Engineer: A tryptophan on a helix stands out at this site on our target, an HTH LytTR-type domain-containing protein from Bacteroidota.

The target sequence is: MNTNTSTHSKLYIDRKKVAIDYSDIVYLEGDENYTIIYLSNGKKVLCARTLKDITNHIQSGEFCRIHRSYCINLNHIRNYKRSDQEVEMTNGHRFGVARRKKTLFEKQVSDFWNSEENH

The starting minibinder, 93 residues long, is: MSAADKAFEEFKDYAKSEEEAKLLLSVLEVLKKHADGEETIIPLTEIEINIIIVAKNLGYSKETADKVIENAREMAKDQGRGDGSLILPLPKQ

In silico complex, binder last:
Amino acid sequence: MNTNTSTHSKLYIDRKKVAIDYSDIVYLEGDENYTIIYLSNGKKVLCARTLKDITNHIQSGEFCRIHRSYCINLNHIRNYKRSDQEVEMTNGHRFGVARRKKTLFEKQVSDFWNSEENH
Amino acid sequence: MSAADKAFEEFKDYAKSEEEAKLLLSVLEVLKKHADGEETIIPLTEIEINIIIVAKNLGYSKETADKVIENAREMAKDQGRGDGSLILPLPKQ
């Protein structure tokens, strides 16, 4: 077995007792001192960390802070309507992108796409 | 015929492969759902972002997505608007 390089990305919470693949996370919602993690299977995980703390831990370009209370996974966007400043996620949830975050969101989508390997 | 199909007929010649054409149609289906009126003026940045989103969701290569982005830029240039936007021809009801 060869373990020289890991290509998997996981969020570890609860002192590493819980590991969540980034690909399973649709979005994160901050509520003061804790964060709700919304999964693609419809379940939620409550984490006793602020959204800021979790997003600082996730140093990946696939997560974008579009609002003070929301951080979305760019891999789970279904569409974007710029005139309404609205993204729709693959699970049907819709979010307003904060006006001051619009340009940064668009840039981060492009940067994330350009930094991905094709294979 | 849907609005996406009608728009596709106007822009299909920019697609140089079947993969490009399929992605273009899929993107037009998404953009059609965003249109509220007879004619939709959409900034190139929005179109490019939705090409990226749709390509990733449907498993197209970055190479194919980049070609479709270049096709959208050429469409906008040929329309001669000068403001970095593209008019989508949506049919009336």
């Amino acid at each position: 077995m060869n373990t020289n390089t890991s290509t998997h990305s996981k969020l570890y919470i609860d002192r590493k007792k819980v590991a969540i693949d980034y690909s399973d996370i649709v979005y994160l919602e901050g509520d003061e001192n804790y964060t709700i993690i919304y999964l693609s299977n419809g379940k939620k995980v409550l984490c006793a960390r602020t959204l800021k703390d979790i997003t600082n831990h996730i140093q990946s370009g696939e997560f974008c802070r579009i609002h003070r209370s929301y951080c979305i996974n760019l891999n789970h966007i279904r569409n974007y309507k710029r005139s309404d400043q609205e993204v729709e996620m693959t699970n049907g949830h819709r979010f307003g992108v904060a006006r001051r975050k619009k340009t940064l969101f668009e840039k981060q989508v492009s940067d994330f796409w350009n930094s991905e390997e094709n294979h | 015929m849907s609005a996406a199909d009608k728009a596709f007929e106007e822009f299909k010649d920019y697609a140089k492969s079947e993969e490009e054409a399929k992605l273009l149609l899929s993107v037009l289906e998404v953009l059609k759902k965003h249109a509220d009126g007879e004619e939709t003026i959409i900034p190139l940045t929005e179109i490019e972002i939705n090409i990226i989103i749709v390509a990733k969701n449907l498993g197209y290569s970055k190479e194919t997505a980049d070609k479709v982005i270049e096709n959208a830029r050429e469409m906008a240039k040929d329309q001669g608007r000068g403001d970095g936007s593209l008019i989508l021809p949506l049919p009336k009801q």

How do they meet?

Analyst: Every structure and binding change here is computed by a model, not measured. That tryptophan is target Trp113, which meets binder helices 3 and 4. Helix 3 also runs along the target strand from Arg78 to Lys81.

Engineer: The first step on the binder is Leu28Ile/Ile41Ser/Ile52Leu. Only Ile52, in helix 3, has steady contacts, with target Val109 and Trp113. What happens?

Analyst: It ranks worse, with no reliable placement on the target. Leucine's different branching may fit poorly, or the other substitutions may disturb the fold.

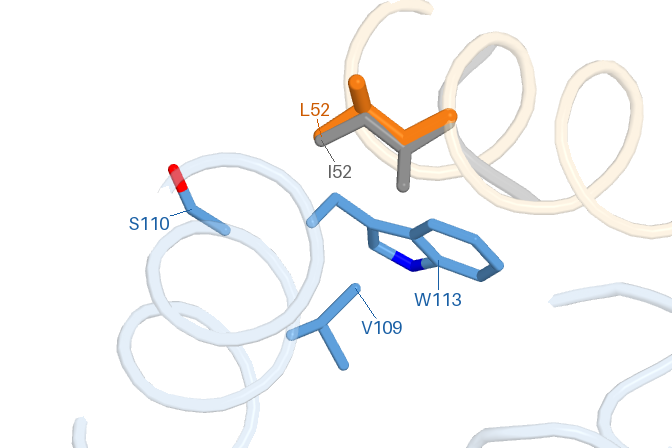
Ile52Leu near target Val109 and Trp113, with the old side chain gray, the new one orange and target residues blue. The close-ups each come from a single predicted structure, whose polar contacts are dashed; some don't hold up in repeat predictions, and the text doesn't count them.

Engineer: And Asp36Leu/Ile52Phe/Asn57Leu? Besides changing Ile52, it replaces loop residue Asp36, which grazes target Lys81, and Asn57, which hydrogen-bonds to the backbone of target Ile77.

Analyst: Predicted binding is reduced, and the pose is uncertain. Leucine's side chain cannot make that hydrogen bond, which may contribute.

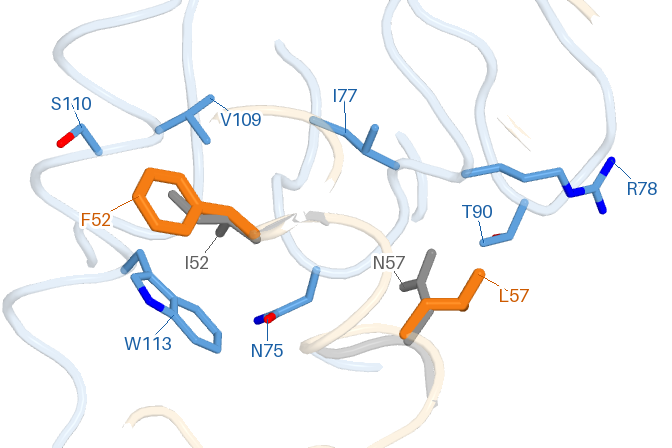
Ile52Phe and Asn57Leu with target Ile77, Val109 and Trp113.

Engineer: What about Asp36Trp/Glu46Trp? Glu46, in helix 3, lies against target Lys81 and Arg82 and hydrogen-bonds to the latter's backbone.

Analyst: This ranks below the start. No clear complex emerges, perhaps because two bulky rings replace acids beside a basic patch.

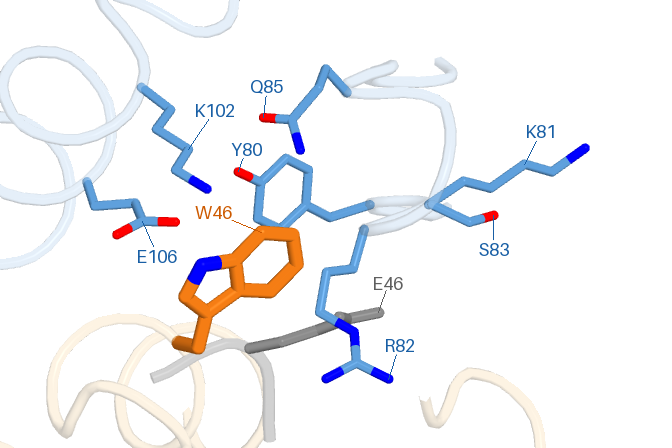
Glu46Trp beside target Lys81 and Arg82.

Engineer: Next is Ile52Phe/Lys56Leu. Lys56, also in helix 3, hydrogen-bonds to target Asn75 and rests on Phe112 and Trp113.

Analyst: It ranks worse, and its placement is unresolved. Losing lysine's polar tip could matter, as could crowding by phenylalanine.

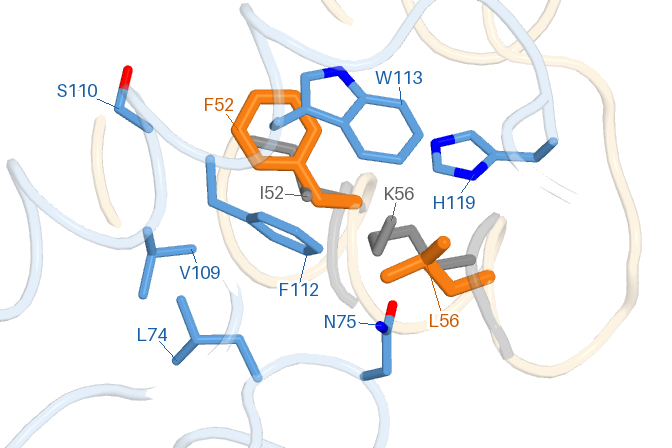
Ile52Phe and Lys56Leu with target Asn75, Phe112 and Trp113.

Engineer: How does Ala55Gly/Ser61Glu fare? Ala55 sits against target Trp113, which loop residue Ser61 just brushes.

Analyst: Predicted binding drops, with no dependable pose. Glycine removes a contacting methyl group and may loosen helix 3, though the added charge could also be responsible.

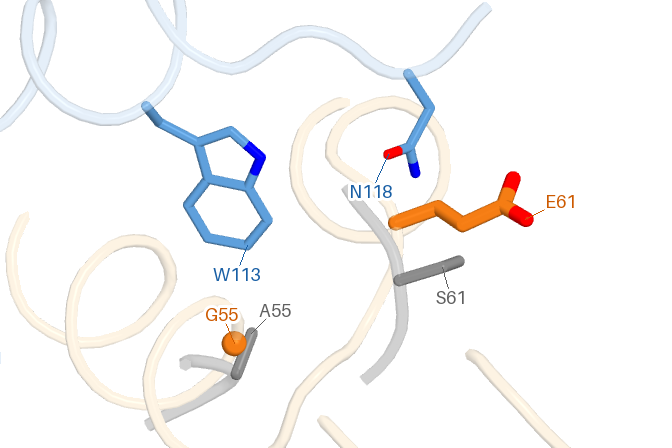
Ala55Gly and Ser61Glu near target Trp113 and Asn118.

Engineer: Lys56Leu/Glu63Phe again replaces the partner of target Asn75, along with a helix 4 residue that has no steady contact.

Analyst: It too ranks worse and cannot be placed confidently. A second loss involving Lys56Leu suggests the lysine is useful, without isolating it.

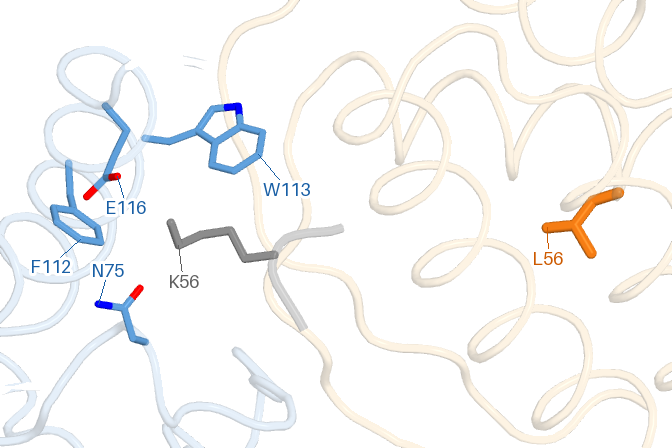
Lys56Leu, laid onto the earlier design's pose, near target Asn75, Phe112 and Trp113.

Engineer: And Ile52Phe/Lys62Phe? Both old residues touch target Trp113, and Lys62, in helix 4, also meets target Asn114.

Analyst: Predicted binding is reduced, and the arrangement is unclear. There may be little room for more rings around the tryptophan.

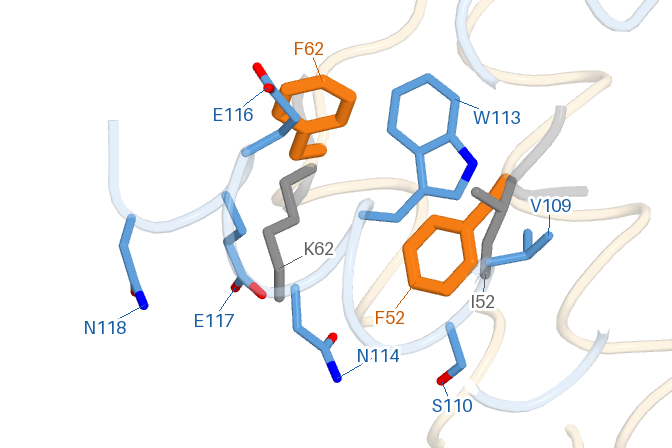
Ile52Phe and Lys62Phe around target Trp113 and Asn114.

Engineer: Glu46Asn/Lys62Arg alters both ends of the site, by target Arg82 and Trp113.

Analyst: It ranks worse, so the start remains the working design. Without a trustworthy pose, I can only suggest that asparagine lacks glutamate's reach and charge, or that arginine fits less well than lysine.

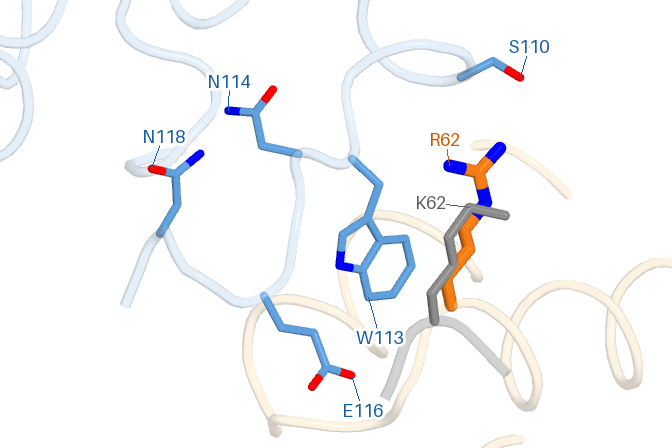
Lys62Arg near target Trp113 and Asn114.

Engineer: What about His34Leu/Ser85Lys? His34, in helix 2, leans on target Lys81, while Ser85, in strand 2, has no lasting contact.

Analyst: Predicted binding is improved, and this becomes the working design. Leu34 touches target Asn79 and Lys81, binder Val30 loses its contact with that asparagine, and Lys85 stays off the interface. Leucine may suit the nonpolar stem of the target lysine, but neither substitution is tested alone.

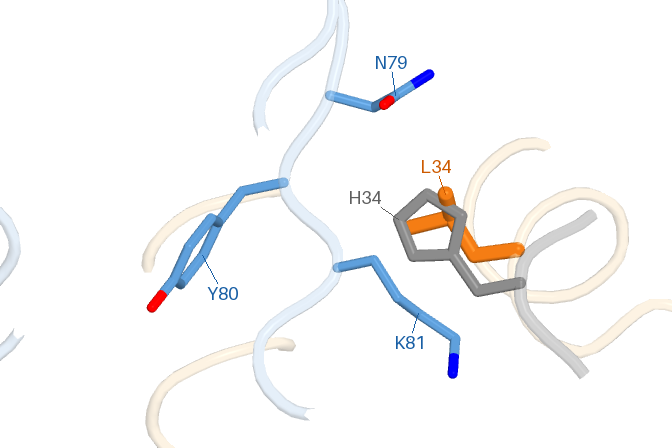
His34Leu beside target Asn79, Tyr80 and Lys81.

Engineer: Next is Ile49Glu/Ile53Tyr, in helix 3. Ile49 contacts target Tyr80, Glu106 and Val109, and Ile53 covers target Ile77, Arg78 and Asn79.

Analyst: It ranks far worse, with no settled pose. Plausibly, glutamate is unwelcome in a largely nonpolar spot beside another acid, and tyrosine is too large to lie against the strand.

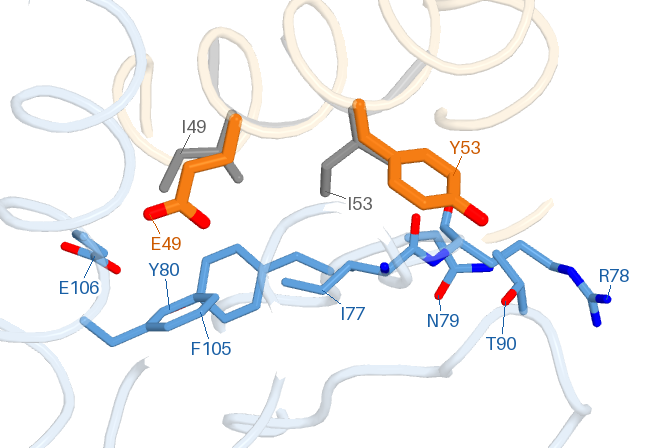
Ile49Glu and Ile53Tyr, laid onto the earlier design's pose, with target Ile77, Tyr80 and Glu106.

Engineer: And Glu39Phe/Ala65Arg? Loop residue Glu39 forms a salt bridge with target Lys81, and Ala65, in helix 4, touches target Trp113.

Analyst: Predicted binding falls sharply. The complex is uncertain, but phenylalanine cannot keep the bridge, and arginine may crowd the tryptophan.

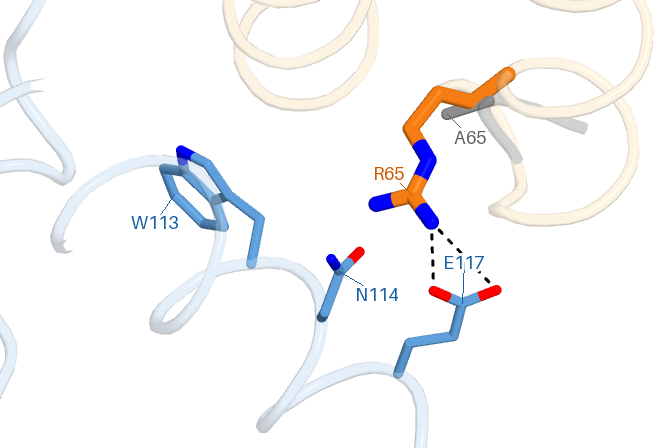
Ala65Arg near target Trp113, Asn114 and Glu117.

Engineer: How about Gly37Lys/Thr45Val? Gly37 is in a loop without steady contacts, and Thr45, in helix 3, meets target Arg82 and Glu106.

Analyst: It ranks better, and both substitutions carry forward. Val45 keeps the same partners, and Lys37 gains none. Elsewhere, binder Lys56 recovers its hydrogen bond to target Asn75, while binder Asp36 comes near the like charge of target Asp84. Valine may sit better on its partners' carbon stems, though the credit cannot be divided.

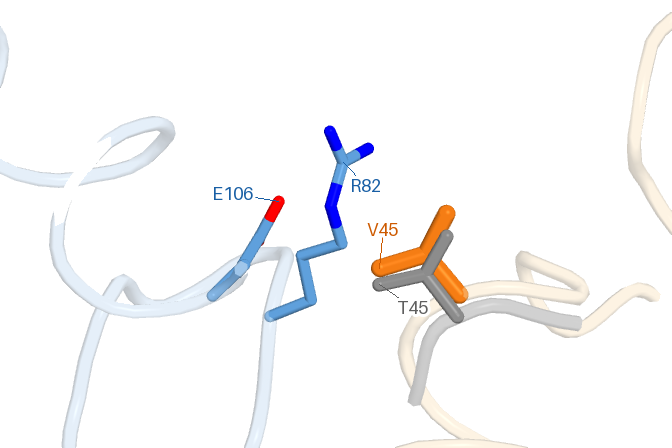
Thr45Val with target Arg82 and Glu106.

Engineer: Ile41Leu/Leu58Glu changes strand 1 and helix 3, at positions with no steady target contact.

Analyst: Predicted binding is essentially unchanged, so the working design stays. Neither new residue engages the target, which probably explains it.

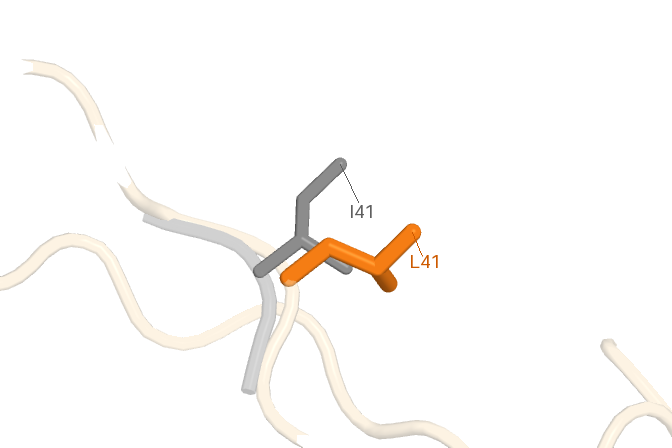
Ile41Leu, with no target residue close enough to draw.

Engineer: What of Leu34Asn/Ile52Met? Leu34 touches target Asn79 and Lys81, and its backbone hydrogen-bonds to that lysine. Ile52 still meets target Val109 and Trp113.

Analyst: It ranks worse. Asn34 keeps the lysine contacts and hydrogen-bonds to target Asn79 and the Tyr80 backbone. Met52 lies on target Ser110 and Trp113, and binder Val30 regains target Asn79. However, binder Glu39 loses its salt bridge and binder Lys56 leaves the tryptophan. Those losses may outweigh the new hydrogen bonds.

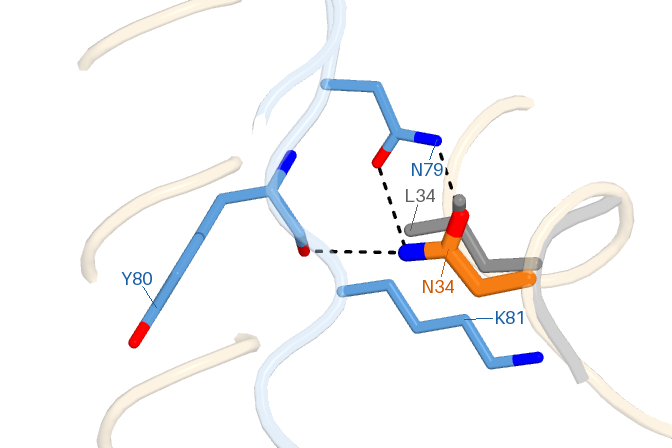
Leu34Asn beside target Asn79, Tyr80 and Lys81.

Engineer: And Leu58Glu/Lys67Ser/Gly82Lys? These sit in helix 3, helix 4 and a loop, none in regular contact with the target.

Analyst: It ranks about the same and is not kept. The new residues stay off the interface. Binder Asp36 is no longer close to target Asp84, with no evident net benefit.

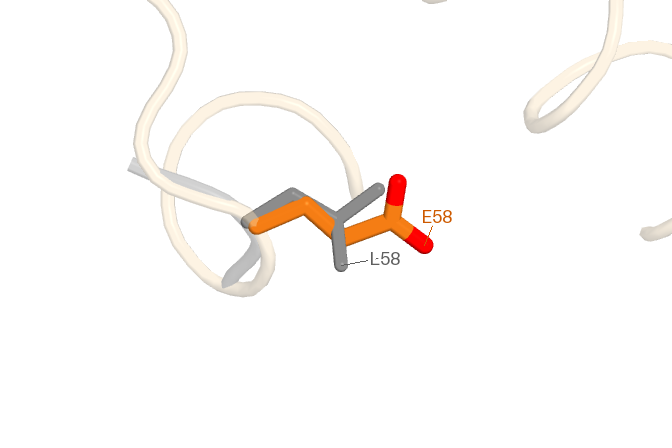
Leu58Glu, with no target residue within drawing range.

Engineer: Lys32Glu/Leu58Glu/Gly82Lys repeats two of those and changes Lys32 in helix 2, which also lacks a steady contact.

Analyst: Predicted binding improves, and all three enter the working design. None engages the target, and binder Ile52 loses touch with target Val109, so the contacts do not explain the gain. The previous step points toward Lys32Glu, perhaps through longer-range electrostatics, although Lys67Ser clouds that comparison.

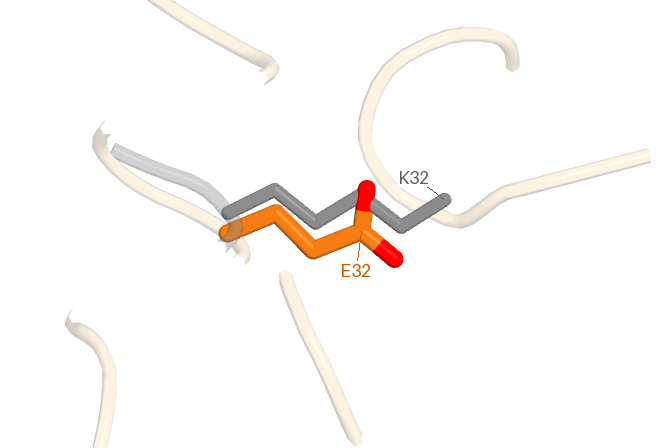
Lys32Glu, with no target residue near enough to show.

Engineer: Next is Asp36Gly/Glu39Pro. In this loop, Asp36 sits near target Asp84, and Glu39 pairs with target Lys81.

Analyst: That ranks worse. Neither replacement holds a contact. Losing the salt bridge may cost more than relieving the repulsion gains, or the loop may change shape.

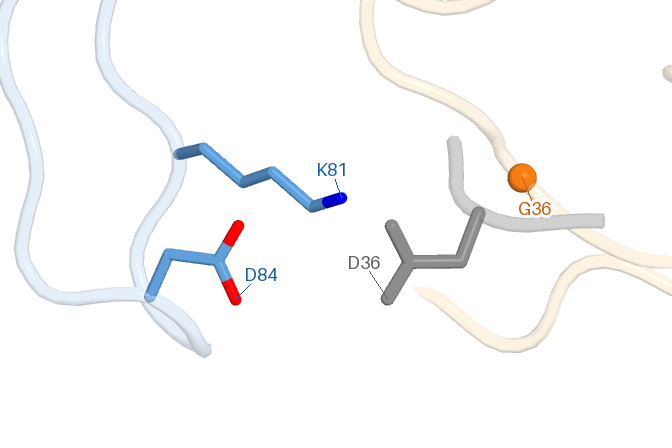
Asp36Gly with target Lys81 and Asp84.

Engineer: What about Ile49Lys/Lys56Phe? Ile49 sits among target Tyr80, Glu106 and Val109, while Lys56 hydrogen-bonds to target Asn75 and touches Trp113.

Analyst: Predicted binding is greatly reduced, with no credible pose. Both charges tried at binder position 49 accompany large losses, suggesting a nonpolar preference, though phenylalanine also gives up a hydrogen bond.

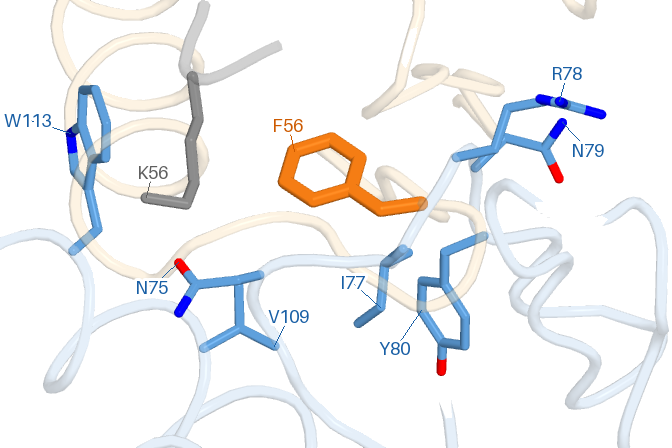
Lys56Phe, laid onto the earlier design's pose, near target Asn75 and Trp113.

Engineer: And Val45Arg/Ala55Met/Ala65Trp? Val45 meets target Arg82 and Glu106. Ala55 rests on target Trp113, which Ala65 now only skims.

Analyst: It ranks far worse, and the binder's position is unclear. The new arginine may repel target Arg82, and enlarging both alanines may leave the target tryptophan no room.

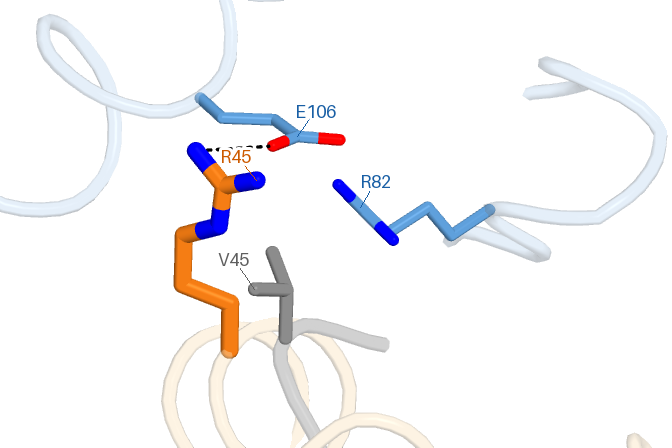
Val45Arg with target Arg82 and Glu106.

Engineer: Which design is best overall?

Analyst: The one carrying Lys32Glu/His34Leu/Gly37Lys/Thr45Val/Leu58Glu/Gly82Lys/Ser85Lys. It ranks far better than the start, and its predicted interface is confident.

Its sequence is: MSAADKAFEEFKDYAKSEEEAKLLLSVLEVLEKLADKEETIIPLVEIEINIIIVAKNEGYSKETADKVIENAREMAKDQGRKDGKLILPLPKQ

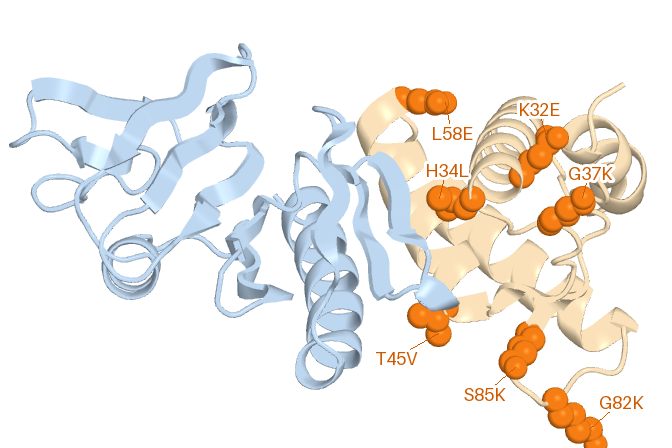
The final complex, with the target pale blue, the binder pale orange and side chains that differ from the start as orange spheres.

Engineer: So what does this target want from a binder?

Analyst: The predictions favor a helix 3 with aliphatic side chains: Val45 against target Arg82 and Glu106, Ile49 by target Tyr80 and Val109, Ile52 on target Trp113, and Ile53 along the target strand. Binder Glu46, Asn50 and Asn57 supply polar groups that hydrogen-bond to the target backbone at Arg82, Tyr80 and Ile77, respectively.

Around the tryptophan, they favor small residues at binder positions 55 and 65, with Lys56 and Lys62 touching it while hydrogen-bonding to target Asn75 and Asn114. At target Lys81, they favor the binder's nonpolar Leu34 and acidic Glu39.

Because the substitutions come in groups, these preferences are inferences. The changes to avoid appear to be charge at binder position 49, extra bulk around the tryptophan, and loss of the salt bridge or the hydrogen bonds to the target backbone.